Client: The target is the phenol 2-monooxygenase P0 subunit from Burkholderiales: MISPSATTGDALPDVDVTRKFVSRVERHDDGLVSFEFAIGWPELSVDLLLPEPAFMAFCDRHQVTRLEN

The starting nanobody, numbered sequentially, is: EVQLVESGGGLVQPGGSLRLSCAASGSISRLLIAAWYRQAPGKGRELVAGITSSGRTYYADSVKGRFTISRDNAKNTLYLQMNSLRPEDTAVYYCAFPGMDLPTYDAGDYWGQGTLVTVSS

Computed backbone of the complex, before any changes:
């Protein structure tokens, strides 16, 4: 995927509008991971909570781009 | 296997309205995010509108105030109400359900064949 910094001088047609994002990743003492998952626009997002192995598989399967932690 | 069936496209005059529907078949929905995309001739694919499992909605600036995305969770059906249509809205419209993967790894890459919307006088 092209860089998520689309506002940095190539704002034109670089849109991979199917790109998936993960942000706000927080690992908890009980083995759960909370995070935000988005598609296309980073603002089109949901909050999720998964066990660590499921979070890893989710990120791998969706080929997510990590945004700021 | 999930199949997506778009419907509701057609020919409409400028200023007119259409309602698009997208039904998913063959699966129990764990939809996180659902979206409508469109592709006009000679152009790249554009994200038009999205709706989350919590019901939050987002729109491309070009359709804001004219299009409304909605969802019937019981029927696993996504809708796009398109009002005040303009010739530049002419495109093939596609739905996508990118959140159907847990725990099955089906990551919402399912697309229908699309429904054509033509806005012309």
């Amino acid at each position: 995927m092209i860089s998520p910094s689309a506002t940095t001088g190539d704002a034109l047609p670089d849109v991979d509008v199917t790109r998936k994002f993960v942000s706000r990743v927080e690992r908890h003492d009980d083995g759960l991971v909370s995070f935000e998952f988005a598609i296309g626009w980073p603002e089109l997002s949901v909050d999720l909570l998964l066990p660590e192995p499921a979070f890893m598989a989710f990120c791998d399967r969706h080929q997510v781009t990590r945004l700021e932690n | 296997e999930v199949q997506l069936v778009e419907s509701g496209g057609g020919l409409v005059q400028p200023g007119g309205s259409l309602r698009l529907s997208c039904a998913a078949s063959g699966s129990i929905s764990r939809l996180l995010i659902a979206a409508w995309y469109r592709q006009a001739p000679g152009k790249g694919r554009e994200l038009v509108a999205g709706i989350t499992s919590s019901g939050r909605t987002y729109y491309a600036d070009s359709v804001k105030g004219r299009f409304t995305i909605s969802r019937d969770n019981a029927k696993n059906t996504l809708y796009l109400q398109m009002n005040s249509l303009r010739p530049e809205d002419t495109a093939v419209y596609y739905c996508a359900f990118p959140g159907m993967d847990l725990p099955t790894y089906d990551a919402g890459d399912y697309w229908g064949q699309g429904t054509l919307v033509t806005v012309s006088s």

What is the site like?

Consultant: The binder's framework and CDR2 meet target loops around V17 and W41. CDR1 covers hydrophobic strand residues, including target F37 and I39, while CDR3 reaches target K20 and the helical F58, R61 and H62. Nothing here is assayed; structures and binding effects are all predictions.

Client: Take binder mutations S53G and Y58H. S53 grazes target V46; Y58 contacts target W41, E43 and L44, hydrogen-bonding to E43's backbone. Would binding be weaker or stronger than with our starting reference?

Consultant: Probably neither; the predictions are roughly equal. G53 has no steady contact and H58 keeps only W41 and E43, so that hydrogen bond seems dispensable.

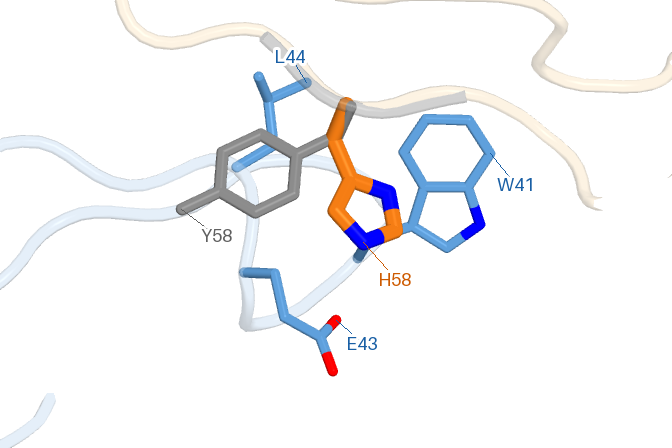
Y58H beside target W41, E43 and L44, with the old side chain gray, the new orange and the target blue. Dashes in these pictures mark polar contacts in a single prediction; the text counts only contacts that most of the models share.

Client: Binder T52 rests on target V46, and D101 on target F58. Does the T52R/D101S mutant bind less well?

Consultant: Yes, less well, by prediction. No reliable pose emerges; arginine may crowd the target, but either mutation could be responsible.

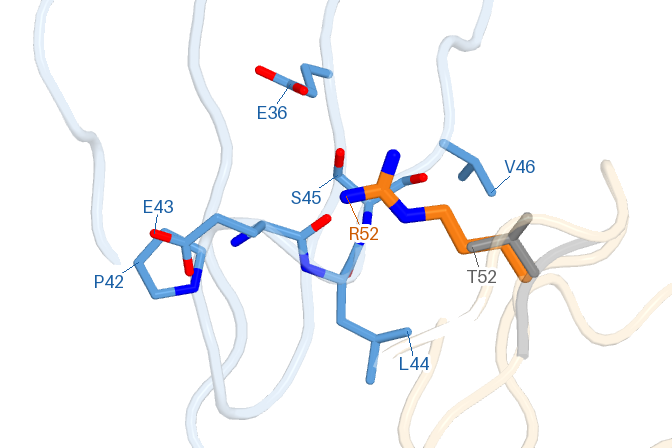
T52R overlaid on the reference pose, near target L44, S45 and V46.

Client: Binder P98 touches target I39, while G108 has no steady partner. Does P98T/G108D bind more tightly or more loosely?

Consultant: More tightly, as modelled, so it becomes the reference. T98 keeps I39 and D108 stays unengaged, but binder D106 gains a salt bridge to target R61. Perhaps replacing proline and glycine reshapes CDR3.

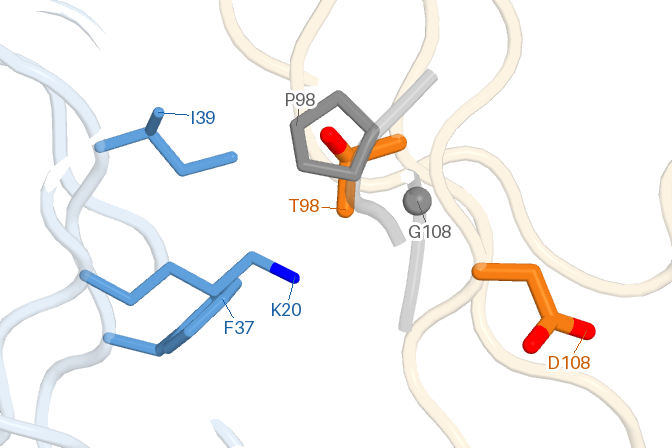
P98T and G108D with target K20, F37 and I39.

Client: Binder T98 meets target I39, and D109 forms a salt bridge with target K20. Is it correct that T98V/D109N outperforms the reference?

Consultant: Incorrect; it is predicted to underperform. V98 keeps I39, while N109 bonds to target V17's backbone and binder Y37 loses its bond there. Losing the charge pairing with K20 plausibly hurts.

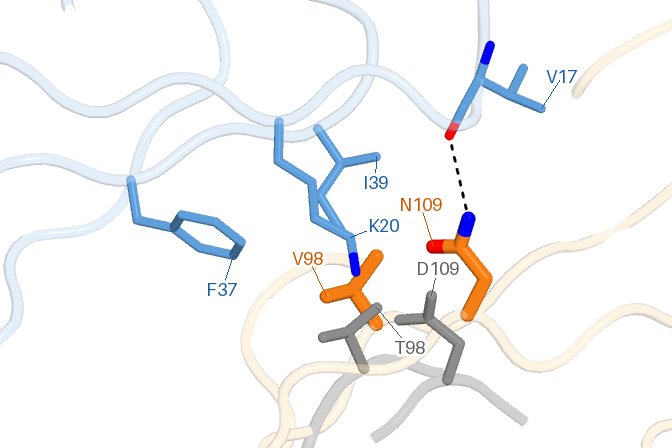
T98V and D109N with target V17, K20 and I39.

Client: Binder L32 lies against target F37, V46 and L48; G50 skims target W41 and L44. Would L32S/G50K bind weaker or stronger?

Consultant: Much weaker, the prediction says, with no dependable pose. Serine may forfeit hydrophobic packing, and lysine may not fit where glycine sits.

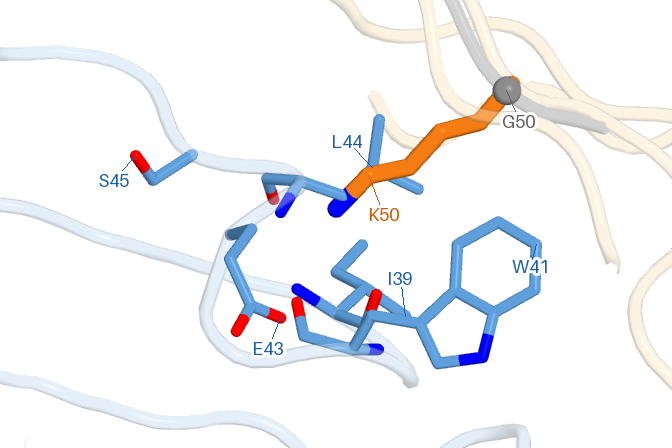
G50K overlaid on the reference pose, near target I39, W41 and L44.

Client: Binder Y58 still contacts target W41, E43 and L44; Y105 touches target L50 and A54. Does Y58K/Y105F bind less well?

Consultant: No, it is predicted to bind far better and becomes the reference. K58 keeps W41 and L44, F105 adds target P51, and binder R56 bonds to E43's backbone. Phenylalanine may suit that nonpolar patch, and lysine the acidic E43 nearby, but their effects aren't separable.

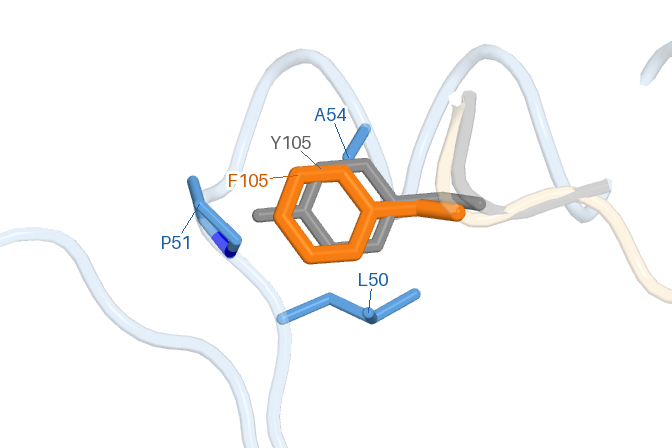
Y105F with target L50, P51 and A54.

Client: Binder S53 grazes target V46, G99 has no steady partner, and M100 touches target L48, L50 and F58. Is S53N/G99I/M100F tighter or looser?

Consultant: Tighter, by prediction, making it the reference. N53 still grazes V46, I99 stays unengaged and F100 keeps only L50. Binder D106 gains a hydrogen bond to target H62 as binder A107 loses one, so the contacts don't explain the gain.

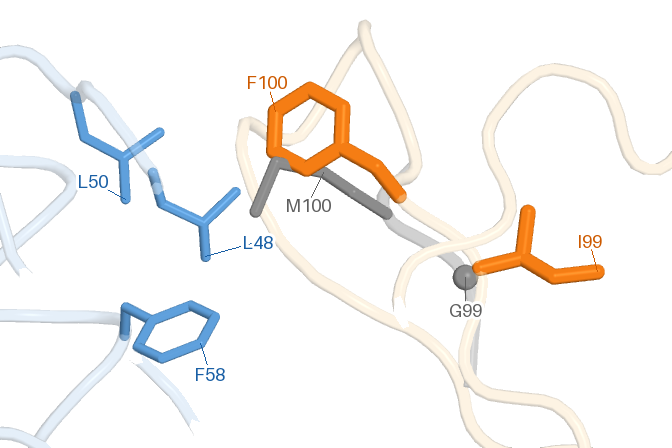
M100F and G99I with target L48, L50 and F58.

Client: Binder R56 bonds to the backbone of target E43 and S45; L102 and T104 lack steady contacts. Does R56T/L102D/T104V outperform the reference?

Consultant: No, computed performance is on par. T56 merely brushes target L44 and the others remain unengaged, suggesting those bonds are expendable.

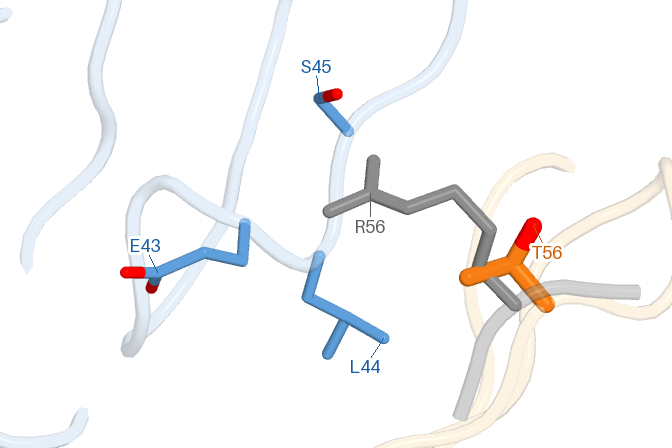
R56T with target E43, L44 and S45.

Client: Binder S29 has no steady partner; F105 touches target L50 and A54. Would S29G/F105Q bind weaker or stronger?

Consultant: Probably neither, as modelled. G29 stays unengaged and Q105 meets target P51 and A54, so a ring seems optional.

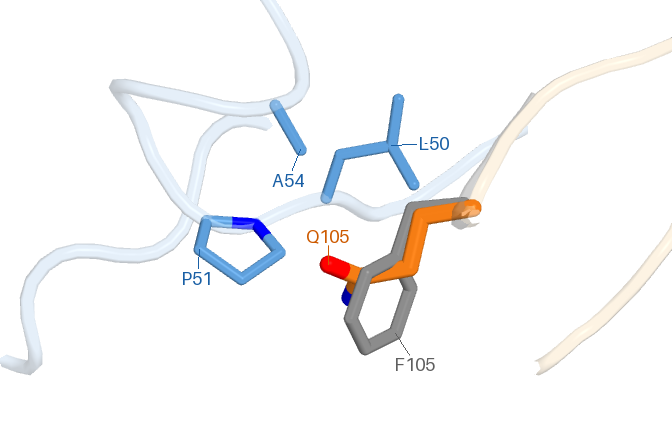
F105Q with target L50, P51 and A54.

Client: Binder G50 skims target W41 and L44; D106 bonds with target R61 and H62. Does G50S/D106L bind less well?

Consultant: No, just as well, by prediction. S50 rests on W41, and L106 on R61 without the polar bonds. Extra packing, including binder L32 against target F37, may compensate.

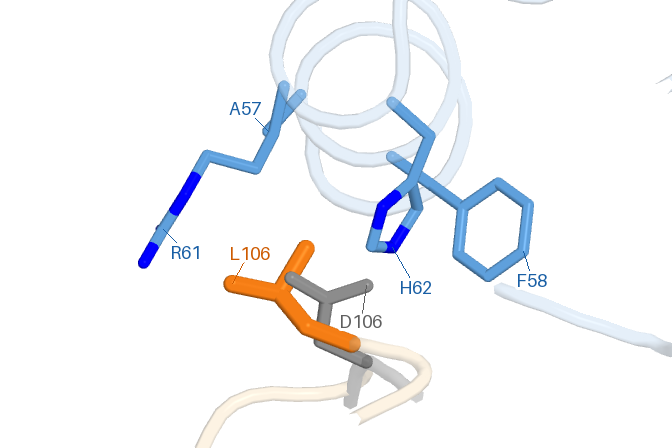
D106L with target F58, R61 and H62.

Client: Binder T98 contacts target I39, and A107 grazes target F58 and H62. Does T98I/A107S bind more tightly or more loosely?

Consultant: Far more loosely, as computed. I98 keeps I39 and S107 hydrogen-bonds to H62, while binder Y37 loses target T18. Larger side chains may shift the binder, though these contacts hardly explain such a drop.

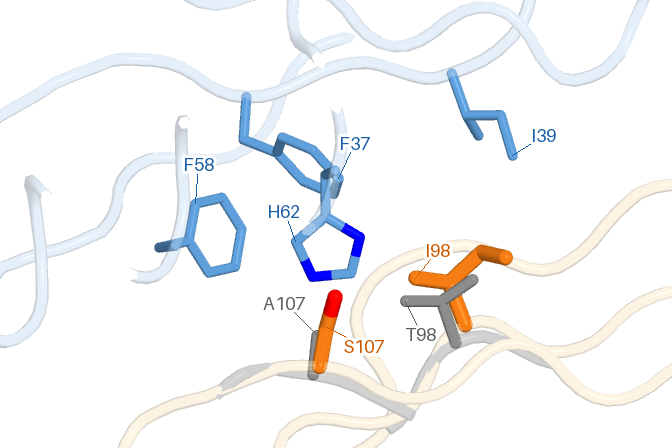
A107S and T98I with target I39, F58 and H62.

Client: Binder T57 brushes target L44; F105 meets target L50 and A54. Is it correct that T57N/F105L outperforms the reference?

Consultant: Incorrect; the predictions are on par. N57 still brushes L44 and L105 touches target P51 and A54, again suggesting a tolerant patch.

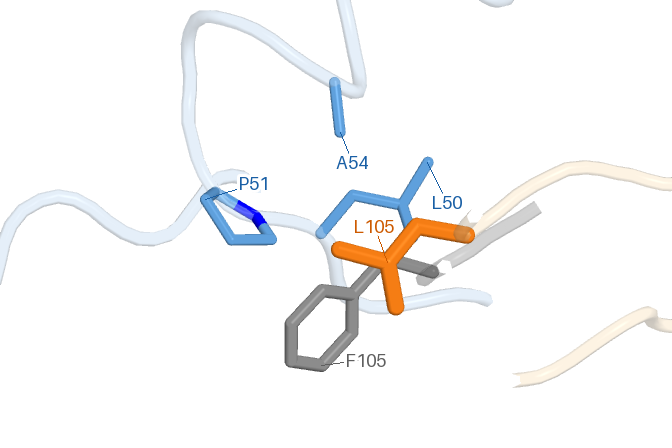
F105L with target L50, P51 and A54.

Client: Binder Y59 grazes target W41, F100 touches target L50, and D109 pairs with target K20. Would Y59D/F100W/D109N bind weaker or stronger?

Consultant: Weaker is the expectation. D59 still grazes W41 and W100 adds target L48 and F58, but N109 loses the salt bridge. Both D109N mutants decline, implicating that charge without isolating it.

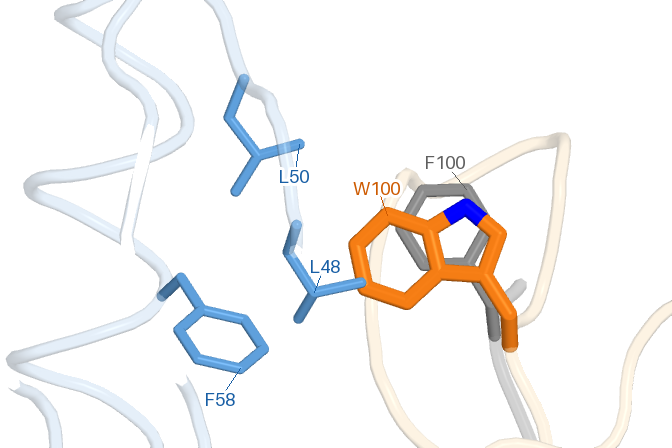
F100W with target L48, L50 and F58.

Client: Binder T52 contacts target L44 and V46, R56 bonds to target E43 and S45, and Y59 skims target W41. Does T52V/R56N/Y59G bind less well?

Consultant: No, just as well, as modelled. N56 loses those bonds, G59 still skims W41, and V52 keeps both contacts, probably because valine matches threonine's shape.

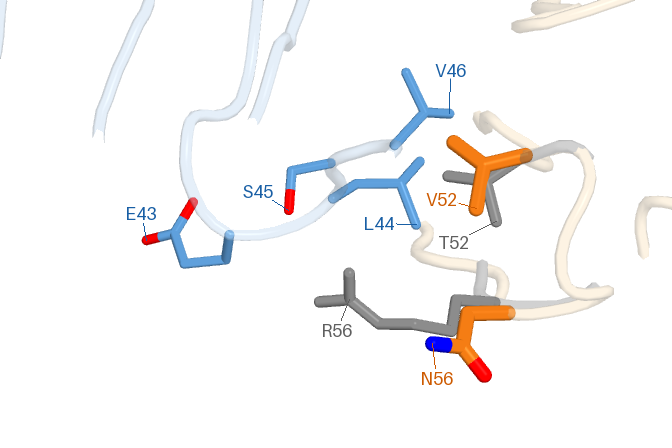
T52V and R56N with target E43, L44, S45 and V46.

Client: With binder Y59 near target W41 and F100 on target L50, is Y59F/F100L tighter or looser?

Consultant: Looser, by prediction. F59 still skims W41, but L100 only brushes target L48, and binder D106 loses its bond to target H62. Leucine may lack the reach.

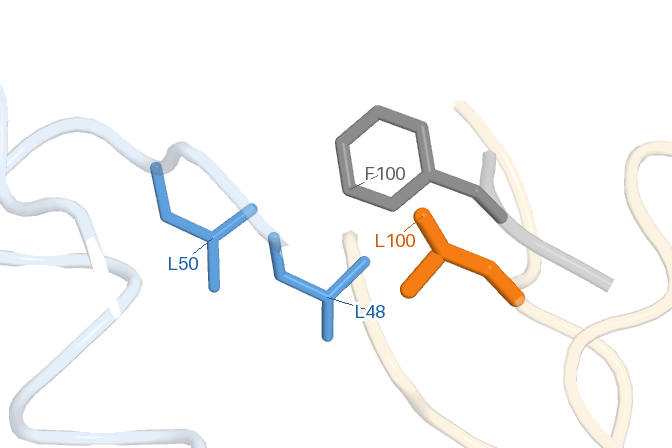
F100L with target L48 and L50.

Client: Binder G50 and Y59 graze target W41; K58 lies along target W41, E43 and L44. Does G50F/K58F/Y59V outperform the reference?

Consultant: No, it is predicted to underperform badly, with no trustworthy pose. Bulk at binder position 50 is a suspect, as with G50K.

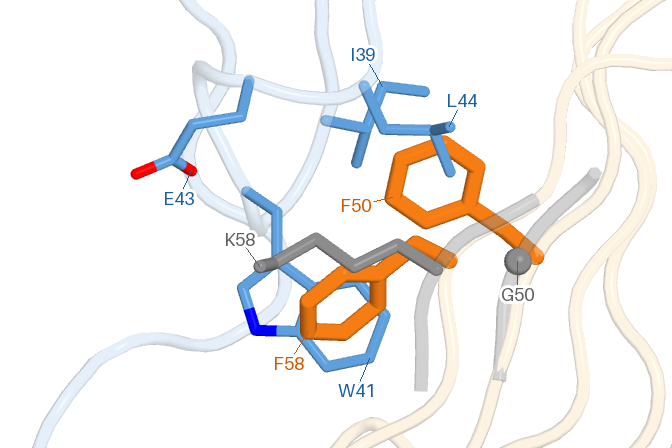
K58F and G50F overlaid on the reference pose, near target W41, E43 and L44.

Client: Binder K58 has those same contacts, and A107 skims target F58 and H62. Would K58M/A107Q bind weaker or stronger?

Consultant: Much weaker, as computed. M58 keeps lysine's partners, and Q107 contacts target F37, F58 and H62, hydrogen-bonding to H62. Crowding or the lost charge may outweigh those additions.

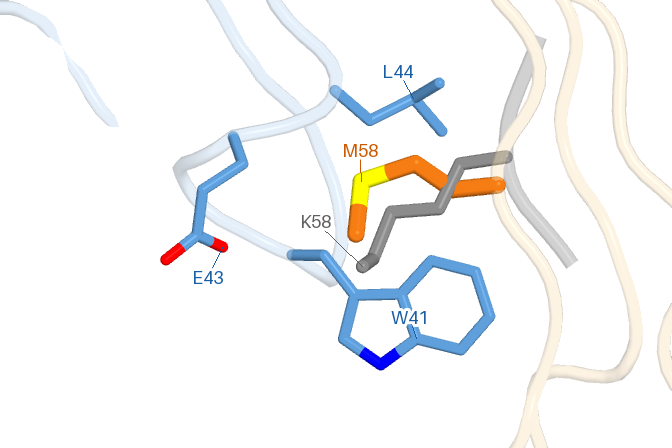
K58M with target W41, E43 and L44.

Client: Binder N53 grazes target V46, while R56 and K58 hold the target loop around E43. Does N53W/R56Y/K58W bind less well?

Consultant: Yes, far less well, by prediction, and its placement is uncertain. Three aromatics may overcrowd that loop, and two positive charges disappear.

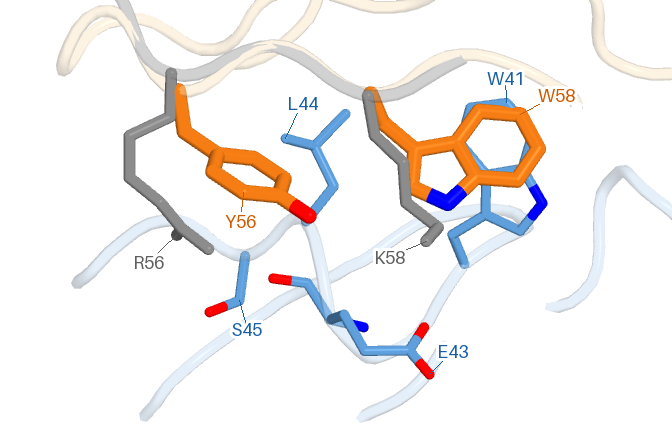
K58W and R56Y overlaid on the reference pose, near target W41, E43 and S45.

Client: Which design is best overall?

Consultant: The one carrying S53N, Y58K, P98T, G99I, M100F, Y105F and G108D. It has a confidently modelled interface and is predicted to bind far better than the start: EVQLVESGGGLVQPGGSLRLSCAASGSISRLLIAAWYRQAPGKGRELVAGITNSGRTKYADSVKGRFTISRDNAKNTLYLQMNSLRPEDTAVYYCAFTIFDLPTFDADDYWGQGTLVTVSS

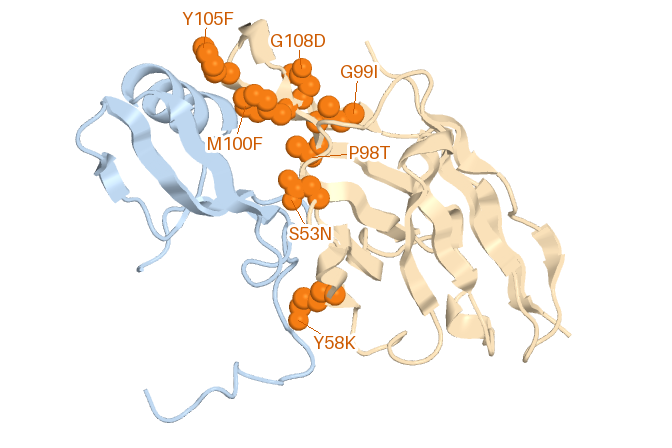
The final complex, target pale blue and binder pale orange, with mutated side chains as orange spheres.

Client: So what does this target want?

Consultant: The predictions favor hydrophobic cover for its strands, from binder L32, I33 and F100, with framework Y37, L47 and W111 against its loops. They favor complementary charges too: binder D109 against target K20, and probably binder K58 beside target E43. Binder D106 pairs with target R61 but appears replaceable.

On the binder, they favor threonine at 98, threonine or valine at 52, glycine or serine at 50, and alanine at 107, while 56 and 105 accept several side chains. They discourage bulk at 50, 52 or 107, neutralizing D109, leucine at 100 and piling aromatics into CDR2. Since every mutant combines mutations, each single-position preference remains an inference.